A histidine near the start of a short helix is the landmark of this site on the target, a phosphoribosyltransferase domain-containing protein from Bacillaceae. Both helices of a 67-residue minibinder meet over it.

Target sequence: MFNRSVYHYNPLLQEMITKWKYRGDYHICQSFEEAVEAAFKQYFVKTHPDAILVPIPLSAERLQERAFNQARVLADLLPYQSANALKRIHGEKQAKKTRQERIASVNPFVLEAPIKKNVILIDDIYTTGTTLRHAAKVLKQQGCPKVCSFTLAR

Starting binder sequence: SEENEEEFRNLQGIGAVLASALRKILRAGRRGEISKARFRREMSFAMDFMGVAAKHFAKYLERVRNQ

Predicted starting complex, target first:
């Protein structure tokens, strides 16, 4: 699985993401969105023309902190079909797994329905790639042929 | 260093976005295409972004100076 990003990560981008919202009356938001769209098209339009965008869902902790999912906002900017196909597993559901299921499962994600097309995972920041690899594994196990990712920063 | 080069490229990309936005805001204001109130809101929002970028650029320059 490979990743493409618009920017190198730093705290500037974190503050920009926080300030960046669907605010149709701000030219700076438009210019930022134009740059994101341009980078996405450069990386994927020729090589992944039929891919489905799948935003990474926030944890409950992050949702309390941020009030919205930046990955969904990014996916909505892009000219491809998107699906909110992934959910995070709550800790209580993991506790109900058998011993064998627990040993095999460190993955926080479940897929609500199979996706048979190539997928581009959307997230705001690529750090170690562990989150994206977990999501990709669930997608591939359910029949997704290829998974890659697009992030705002890396 | 390689980390310094990456940070500089990132600052350049952000700078380009800010420059494009400022040009659009100033043009719209000169042409009367937006109200004075909207012009002030958009400039204030852009100034917030510029303030954050300036902080990171200053940190970059200090790090380069100390190398």
């Amino acid at each position: 699985m490979f990743n493409r990003s618009v920017y190198h990560y730093n705290p500037l981008l974190q503050e920009m993401i926080t300030k960046w919202k669907y605010r149709g009356d701000y030219h700076i938001c438009q210019s930022f969105e134009e740059a994101v769209e341009a980078a996405f098209k450069q990386y994927f339009v020729k090589t992944h023309p039929d891919a489905i965008l799948v935003p990474i869902p926030l944890s409950a902790e992050r949702l309390q902190e941020r009030a919205f999912n930046q990955a969904r906002v990014l996916a909505d900017l892009l000219p491809y079909q998107s699906a909110n196909a992934l959910k995070r597993i709550h800790g209580e559901k993991q506790a109900k797994k058998t011993r064998q299921e627990r040993i095999a499962s460190v993955n926080p994600f479940v897929l609500e329905a199979p996706i048979k097309k190539n997928v581009i995972l959307i997230d705001d920041i690529y750090t170690t790639g562990t989150t994206l690899r977990h999501a990709a594994k669930v997608l591939k196990q359910q029949g997704c042929p290829k998974v890659c990712s697009f992030t705002l920063a890396r | 260093s390689e980390e310094n080069e990456e940070e500089f490229r990132n600052l350049q990309g952000i700078g380009a976005v800010l420059a494009s936005a400022l040009r659009k805001i100033l043009r719209a204001g000169r042409r009367g295409e937006i109200s004075k109130a909207r012009f002030r809101r958009e400039m204030s929002f852009a100034m917030d972004f510029m303030g954050v970028a300036a902080k990171h650029f200053a940190k970059y320059l200090e790090r380069v100076r100390n190398q």

All structures and outcomes here are computed predictions, and none is measured.

That histidine is target H27, touched in the starting design by binder K24 and I25 from helix 1 and E42 from helix 2. Beside it runs a hydrophobic strip of target L12, M16, I28 and F32, with polar residues such as H8, S31 and E34 around the edge. Each step alters the working design, meaning the best variant so far, and is compared with it.

With K24M+F45W in place, the binder is predicted to fall far short of the starting design. Binder K24 normally lies against target H27 and forms a salt bridge with E34, while binder F45, on helix 2, rests on target K19, R23, Y26 and I28. The variant has no reliable placement on the target. Either the lost charge or the larger ring could be responsible, and this step cannot separate them.

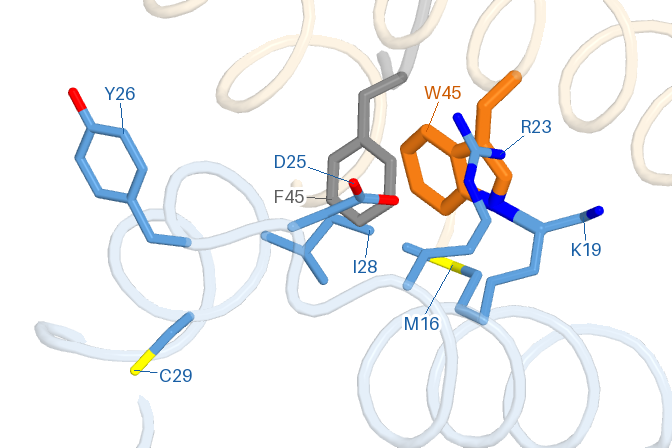
F45W beside target K19, R23, Y26 and I28, with the old side chain gray, the new one orange and target residues blue. Throughout, dashed lines are the polar contacts of just the one model drawn; a bond that most other predictions lack is treated as absent in the text.

Set against the starting design, L11T+I14L is predicted to be far worse. On helix 1, binder L11 only grazes target L12, but I14 sits among target Y7, L12 and M16. No dependable pose emerges for the variant. Leucine branches differently from isoleucine and threonine is a poorer helix former than leucine, so fit or helix stability may suffer.

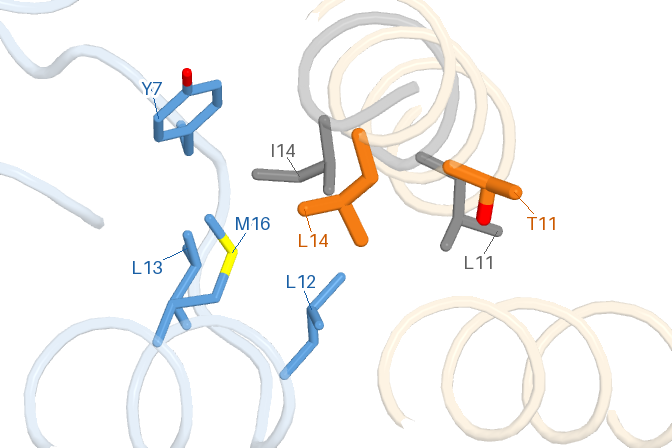
L11T+I14L laid onto the earlier pose, near target Y7, L12, L13 and M16.

For predicted binding to the target, F45A is beneficial. The binder gives up the ring's contacts with target K19, R23, Y26 and I28, and the alanine makes no consistent contact in their place. Lost contacts do not explain a gain, though a small side chain may let helix 2 settle more comfortably. The F45A variant becomes the working design.

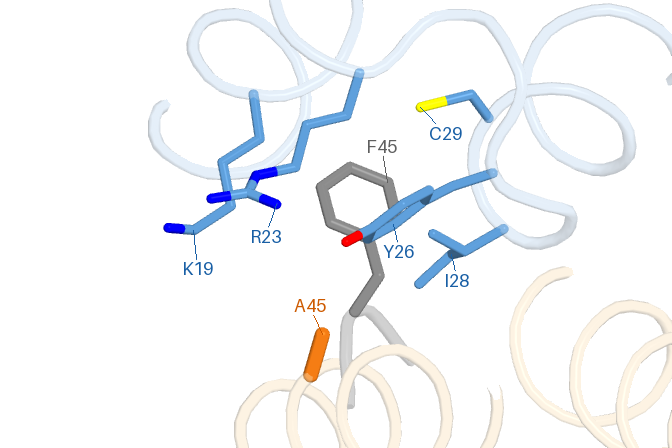
F45A with target K19, R23, Y26 and I28.

The R38Y+F49E variant loses a great deal of predicted affinity. Binder R38, on helix 2, has a salt bridge to target D25 and a hydrogen bond to its backbone, while binder F49 spreads across target L12, E15, M16, K19 and I28. The variant cannot be placed with confidence. It removes a charge pair and puts a carboxylate near hydrophobic residues and the acidic E15, and either could be costly.

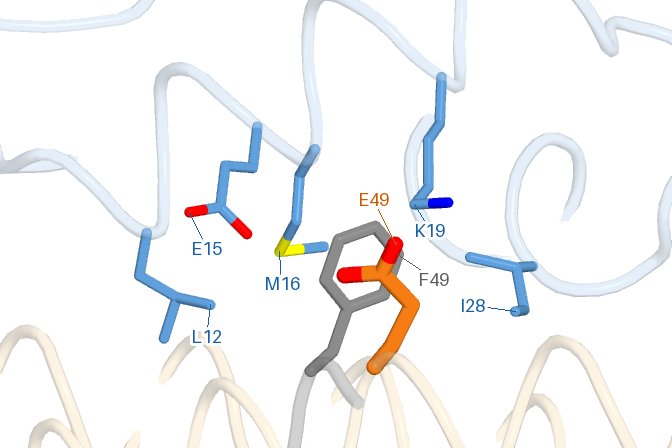
F49E among target L12, E15, M16, K19 and I28.

Modelling says A53P severely weakens the interface. Binder A53 rests against target L12, whereas the proline variant finds no convincing pose. Proline lacks the backbone hydrogen that a helix uses for bonding, so it probably distorts this part of helix 2.

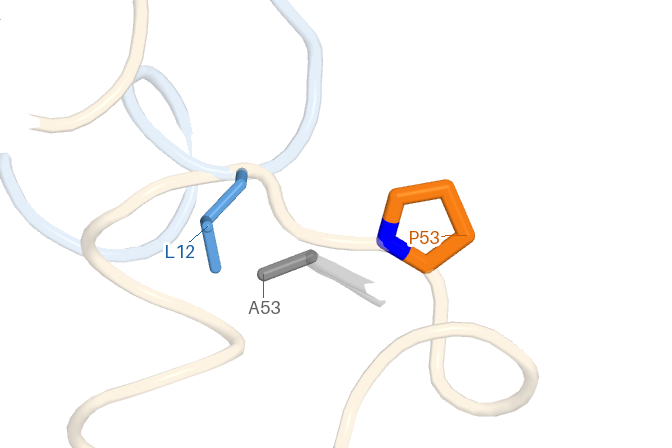
A53P laid onto the earlier pose, next to target L12.

With L18E in place, the binder is expected to underperform the working design by a wide margin. Binder L18, on helix 1, makes a hydrophobic contact with target I28, and with glutamate the binding mode becomes uncertain. The likely cost is burying a charge against a nonpolar surface.

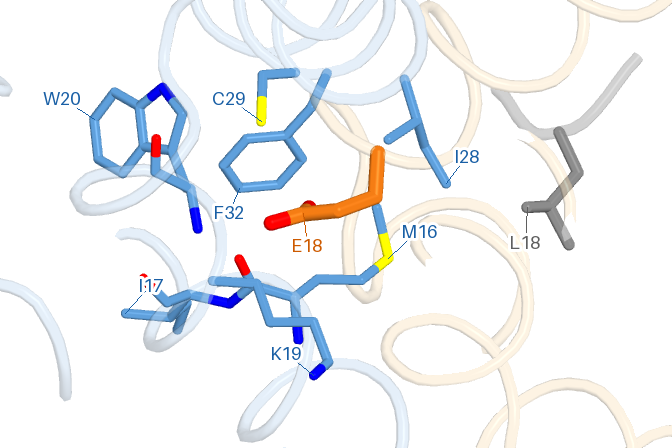
L18E laid onto the earlier pose, with target M16, K19, I28 and F32.

Compared with the working design, K24Y+I34Q comes out far worse in prediction. Binder K24 runs along target H27, Q30 and S31 to pair with E34, while binder I34, in the loop, just brushes H27. The variant has no trustworthy pose. Tyrosine cannot replace the salt bridge, though the loop change may also contribute.

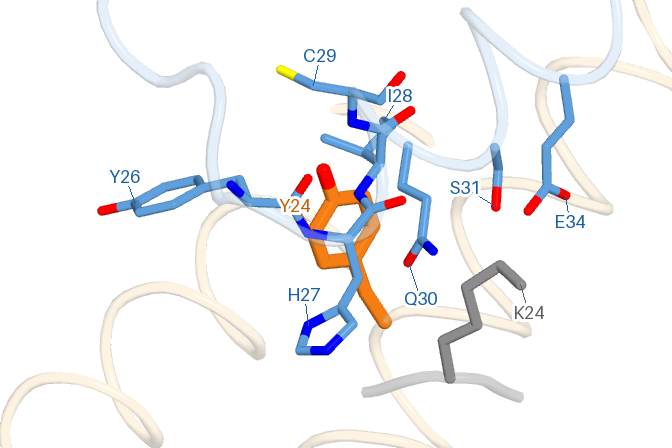
K24Y laid onto the earlier pose, near target H27, Q30, S31 and E34.

For modelled binding, R38W+E42Q is strongly detrimental. Binder R38 pairs with target D25, and binder E42 lies against target Y26 and H27, hydrogen bonding to both the backbone and the side chain of the histidine. New contacts cannot be assigned reliably. Removing both charges plausibly disrupts this polar cluster, but the share of each change is unknown.

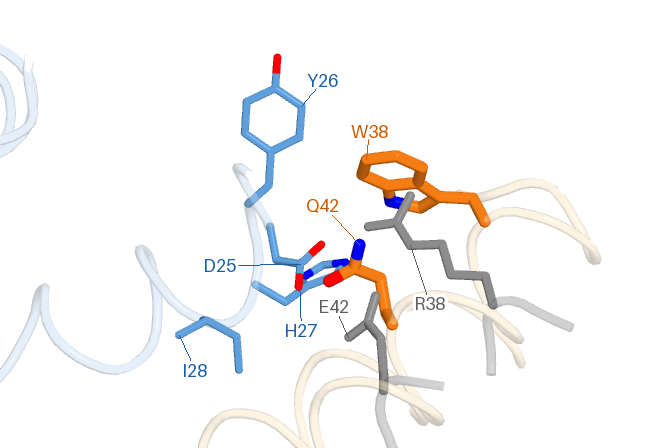
R38W+E42Q facing target D25, Y26, H27 and I28.

The N10L+S20R variant loses predicted affinity. Both changes remove hydrogen bonds from helix 1: binder N10 to the backbone of target H8, and binder S20 to target S31. The leucine instead touches target Y7, L12, L13 and M16, and the arginine finds no regular partner. The pose shifts, giving binder E6 and L11 new contacts at target Y7, H8 and L12, while binder V17 leaves target F32 and binder A21 leaves target I28 and S31. The gains at one end of the helix apparently fail to repay the losses farther along.

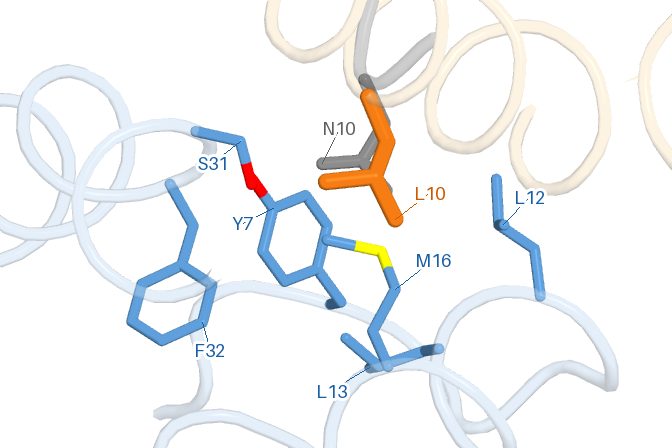
N10L with target Y7, L12, L13 and M16, the old binder laid onto the new pose.

Modelling says E7D+F49L strengthens the interface. Binder L49 keeps the phenylalanine's contacts with target E15, M16, K19 and I28 but no longer reaches L12. On helix 1, D7 lightly touches target H8 and N10, where E7 has no stable contact. A smaller hydrophobic side chain may fit better at position 49, though neither change can be credited alone. Both join F45A in the working design.

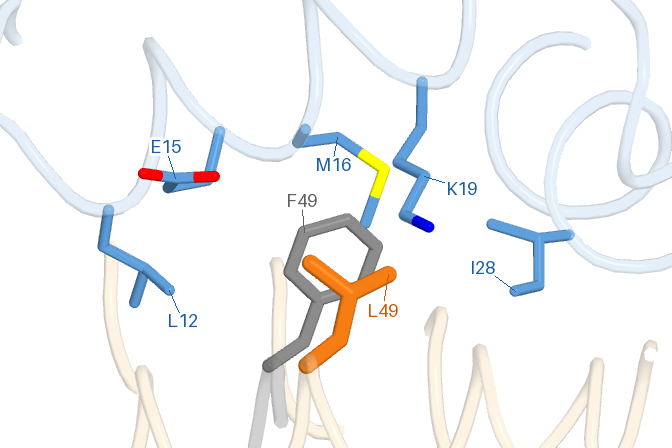
F49L among target L12, E15, M16, K19 and I28.

With E6K+A46L in place, the binder is predicted to outperform the working design. Binder position 6, early in helix 1, leans on target H8 before and after, and position 46, on helix 2, only skims target I28 in both forms. Binder L49 also loses its contact with target K19. These contacts do not account for the improvement. Both changes are carried forward.

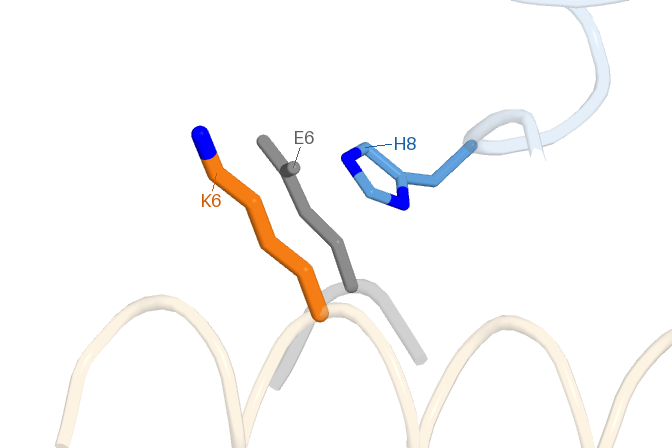
E6K beside target H8.

Relative to this working design, E42M+L49R is computed to be far worse. Binder E42 hydrogen bonds to target H27, which methionine cannot do in the same way, and binder L49 touches target E15. Arginine might seem a natural partner for that glutamate, but no credible pose supports such a pairing. The lost hydrogen bonds, a charge beside the hydrophobic strip, or both may be at fault.

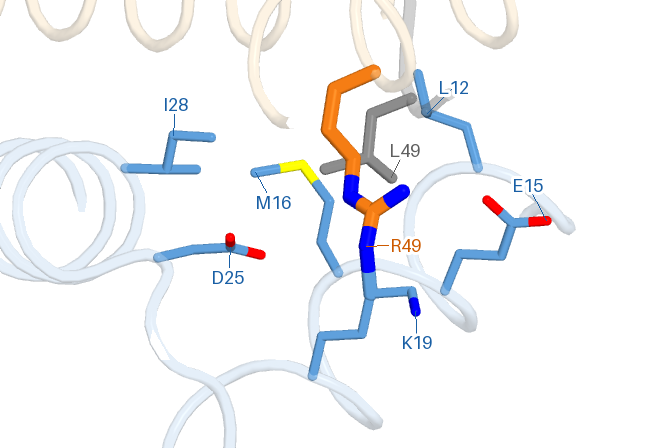
L49R near target L12, E15, M16, K19 and I28.

For predicted binding, N10Q is detrimental. Like asparagine, the binder's glutamine touches target Y7 and H8 and hydrogen bonds to the H8 backbone. The differences lie elsewhere: binder K6 leaves target H8, and binder E42 and A45 stop pressing on target Y26. In return, binder L46 settles on target I28 and binder H56 bonds to the backbone of target L12. The extra methylene may preserve the local bond only by nudging the rest of the binder.

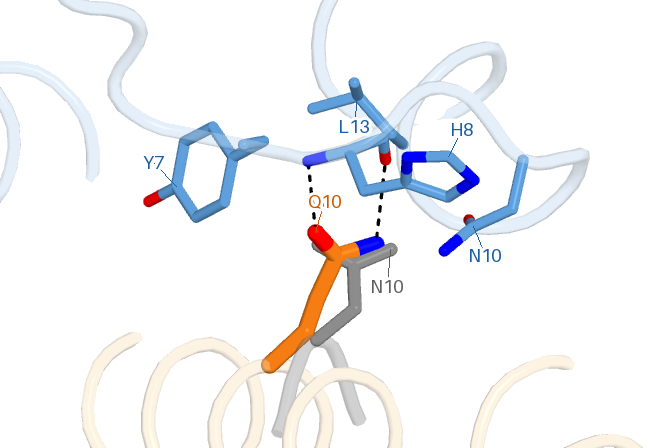
Binder N10Q with target Y7, H8, N10 and L13.

The E42P variant suffers a large loss of predicted affinity. The binder glutamate's hydrogen bonds to target H27 and its contact with Y26 give way to a complex with no well-defined pose. Proline both removes the carboxylate and is likely to bend helix 2, so the result cannot be put down to the hydrogen bonds alone.

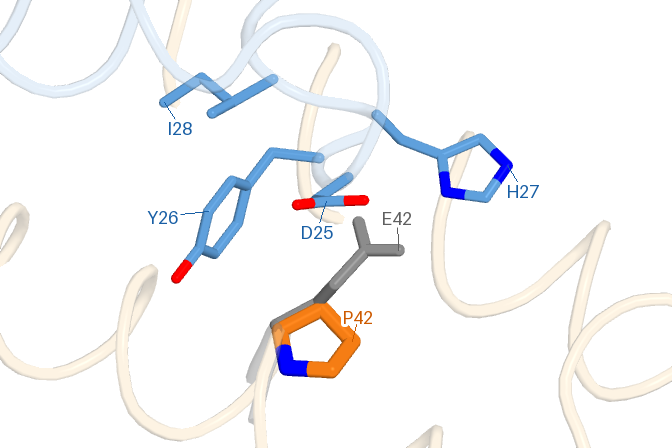
E42P laid onto the earlier pose, beside target D25, Y26, H27 and I28.

Modelling says N10M+V17M greatly weakens the interface. Binder M10 still touches target Y7 and H8 but lacks the backbone hydrogen bond. Binder M17, midway along helix 1, keeps valine's contacts with target S31 and F32 and adds M16, while binder L49 gains target I28. The added contacts evidently do not compensate, and the missing bond or crowding at position 17 could explain the drop.

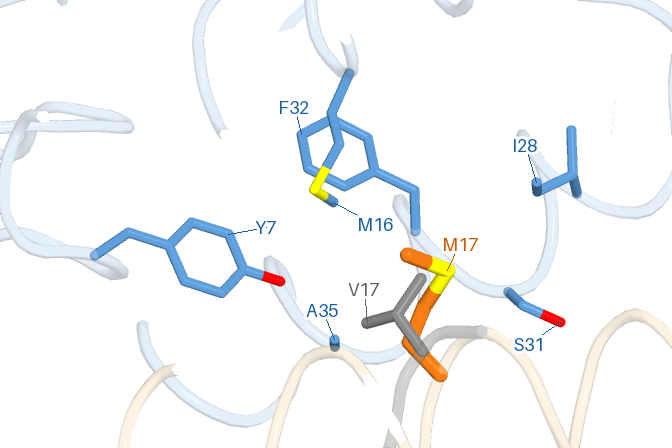
V17M against target M16, S31 and F32.

With N10H in place, the binder is predicted to trail far behind the working design. The histidine only grazes target H8 and N10, losing asparagine's backbone hydrogen bond and its contact with target Y7. Binder E42 and A45 come away from target Y26, and binder L49 trades target E15 for K19 and I28. Taken together, the variants at position 10 suggest that both the amide and its short reach matter.

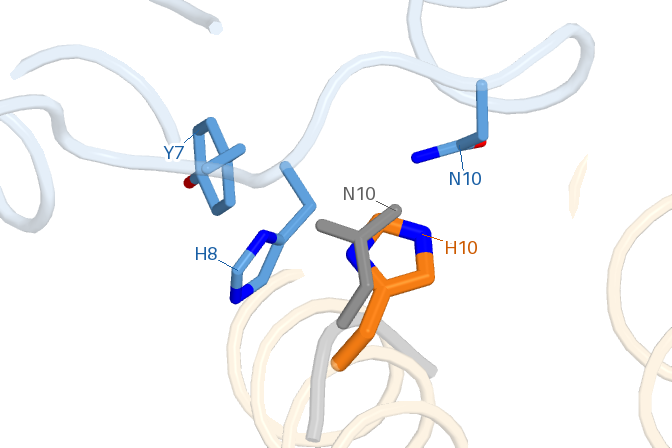
Binder N10H beside target Y7, H8 and N10.

Next to the working design, K24M is predicted to be far worse. Binder K24 lies along target H27, Q30 and S31 and ends in the salt bridge to E34. Methionine has a similar shape but no charge, and the variant has no secure placement. This points to the charge pair as important, and it shows that K24M can produce a loss like that of the first step without F45W.

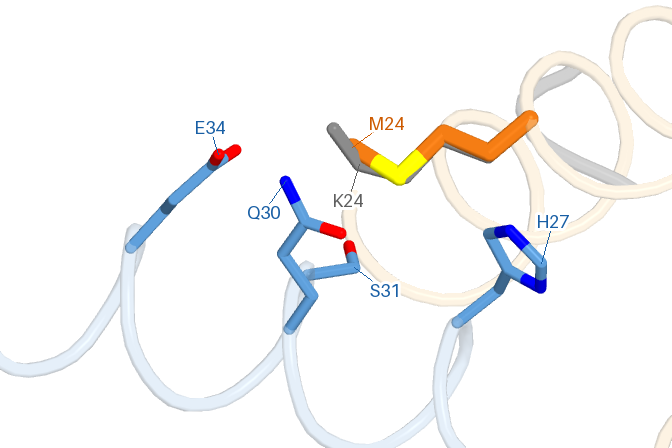
K24M with target H27, Q30, S31 and E34.

For computed binding, L11V+I14R is highly detrimental. Binder I14 nestles among target Y7, L12 and L13, while binder L11 makes only glancing contact with L12. The variant yields no reliable complex. A long, charged arginine in this nonpolar patch is a plausible cause, but both steps that alter position 14 also alter position 11, so their effects remain entangled.

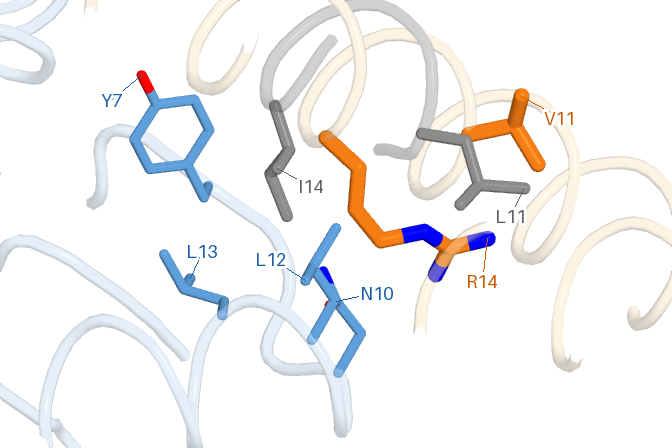
L11V+I14R near target Y7, N10, L12 and L13.

The best design of the series carries E6K+E7D+F45A+A46L+F49L. It is predicted to bind far better than the starting design, and its interface is modelled with confidence.

Final binder sequence: SEENEKDFRNLQGIGAVLASALRKILRAGRRGEISKARFRREMSALMDLMGVAAKHFAKYLERVRNQ

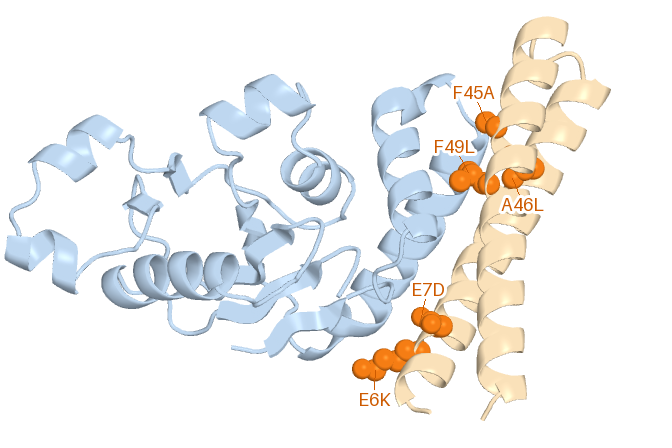
The whole final complex, with the target pale blue, the binder pale orange and the side chains that differ from the start as orange spheres.

The predictions favor a binder that covers the target's hydrophobic strip with modestly sized nonpolar side chains and anchors its edges with specific polar ones. The clearest polar preferences are asparagine at binder position 10, bonding to the backbone of target H8, and lysine at 24, pairing with target E34. The best design also keeps binder E42 on target H27, R38 by target D25 and S20 on target S31, although the evidence for these comes from paired changes or a proline.

Along the strip, the favored binder has I14 against target Y7, L12 and L13, V17 against target F32, A21 against target I28, and V52 and A53 against target L12, with leucine retained at 18. Alanine is preferred to phenylalanine at 45, and leucine suits 49, at least alongside D7. K6 and L46 help as a pair for reasons the contacts leave open. The predictions argue against charges at binder positions 14, 18 and 49, most directly at 18, as well as proline in helix 2, loss of the charge at 24, and any of the larger side chains tried at 10.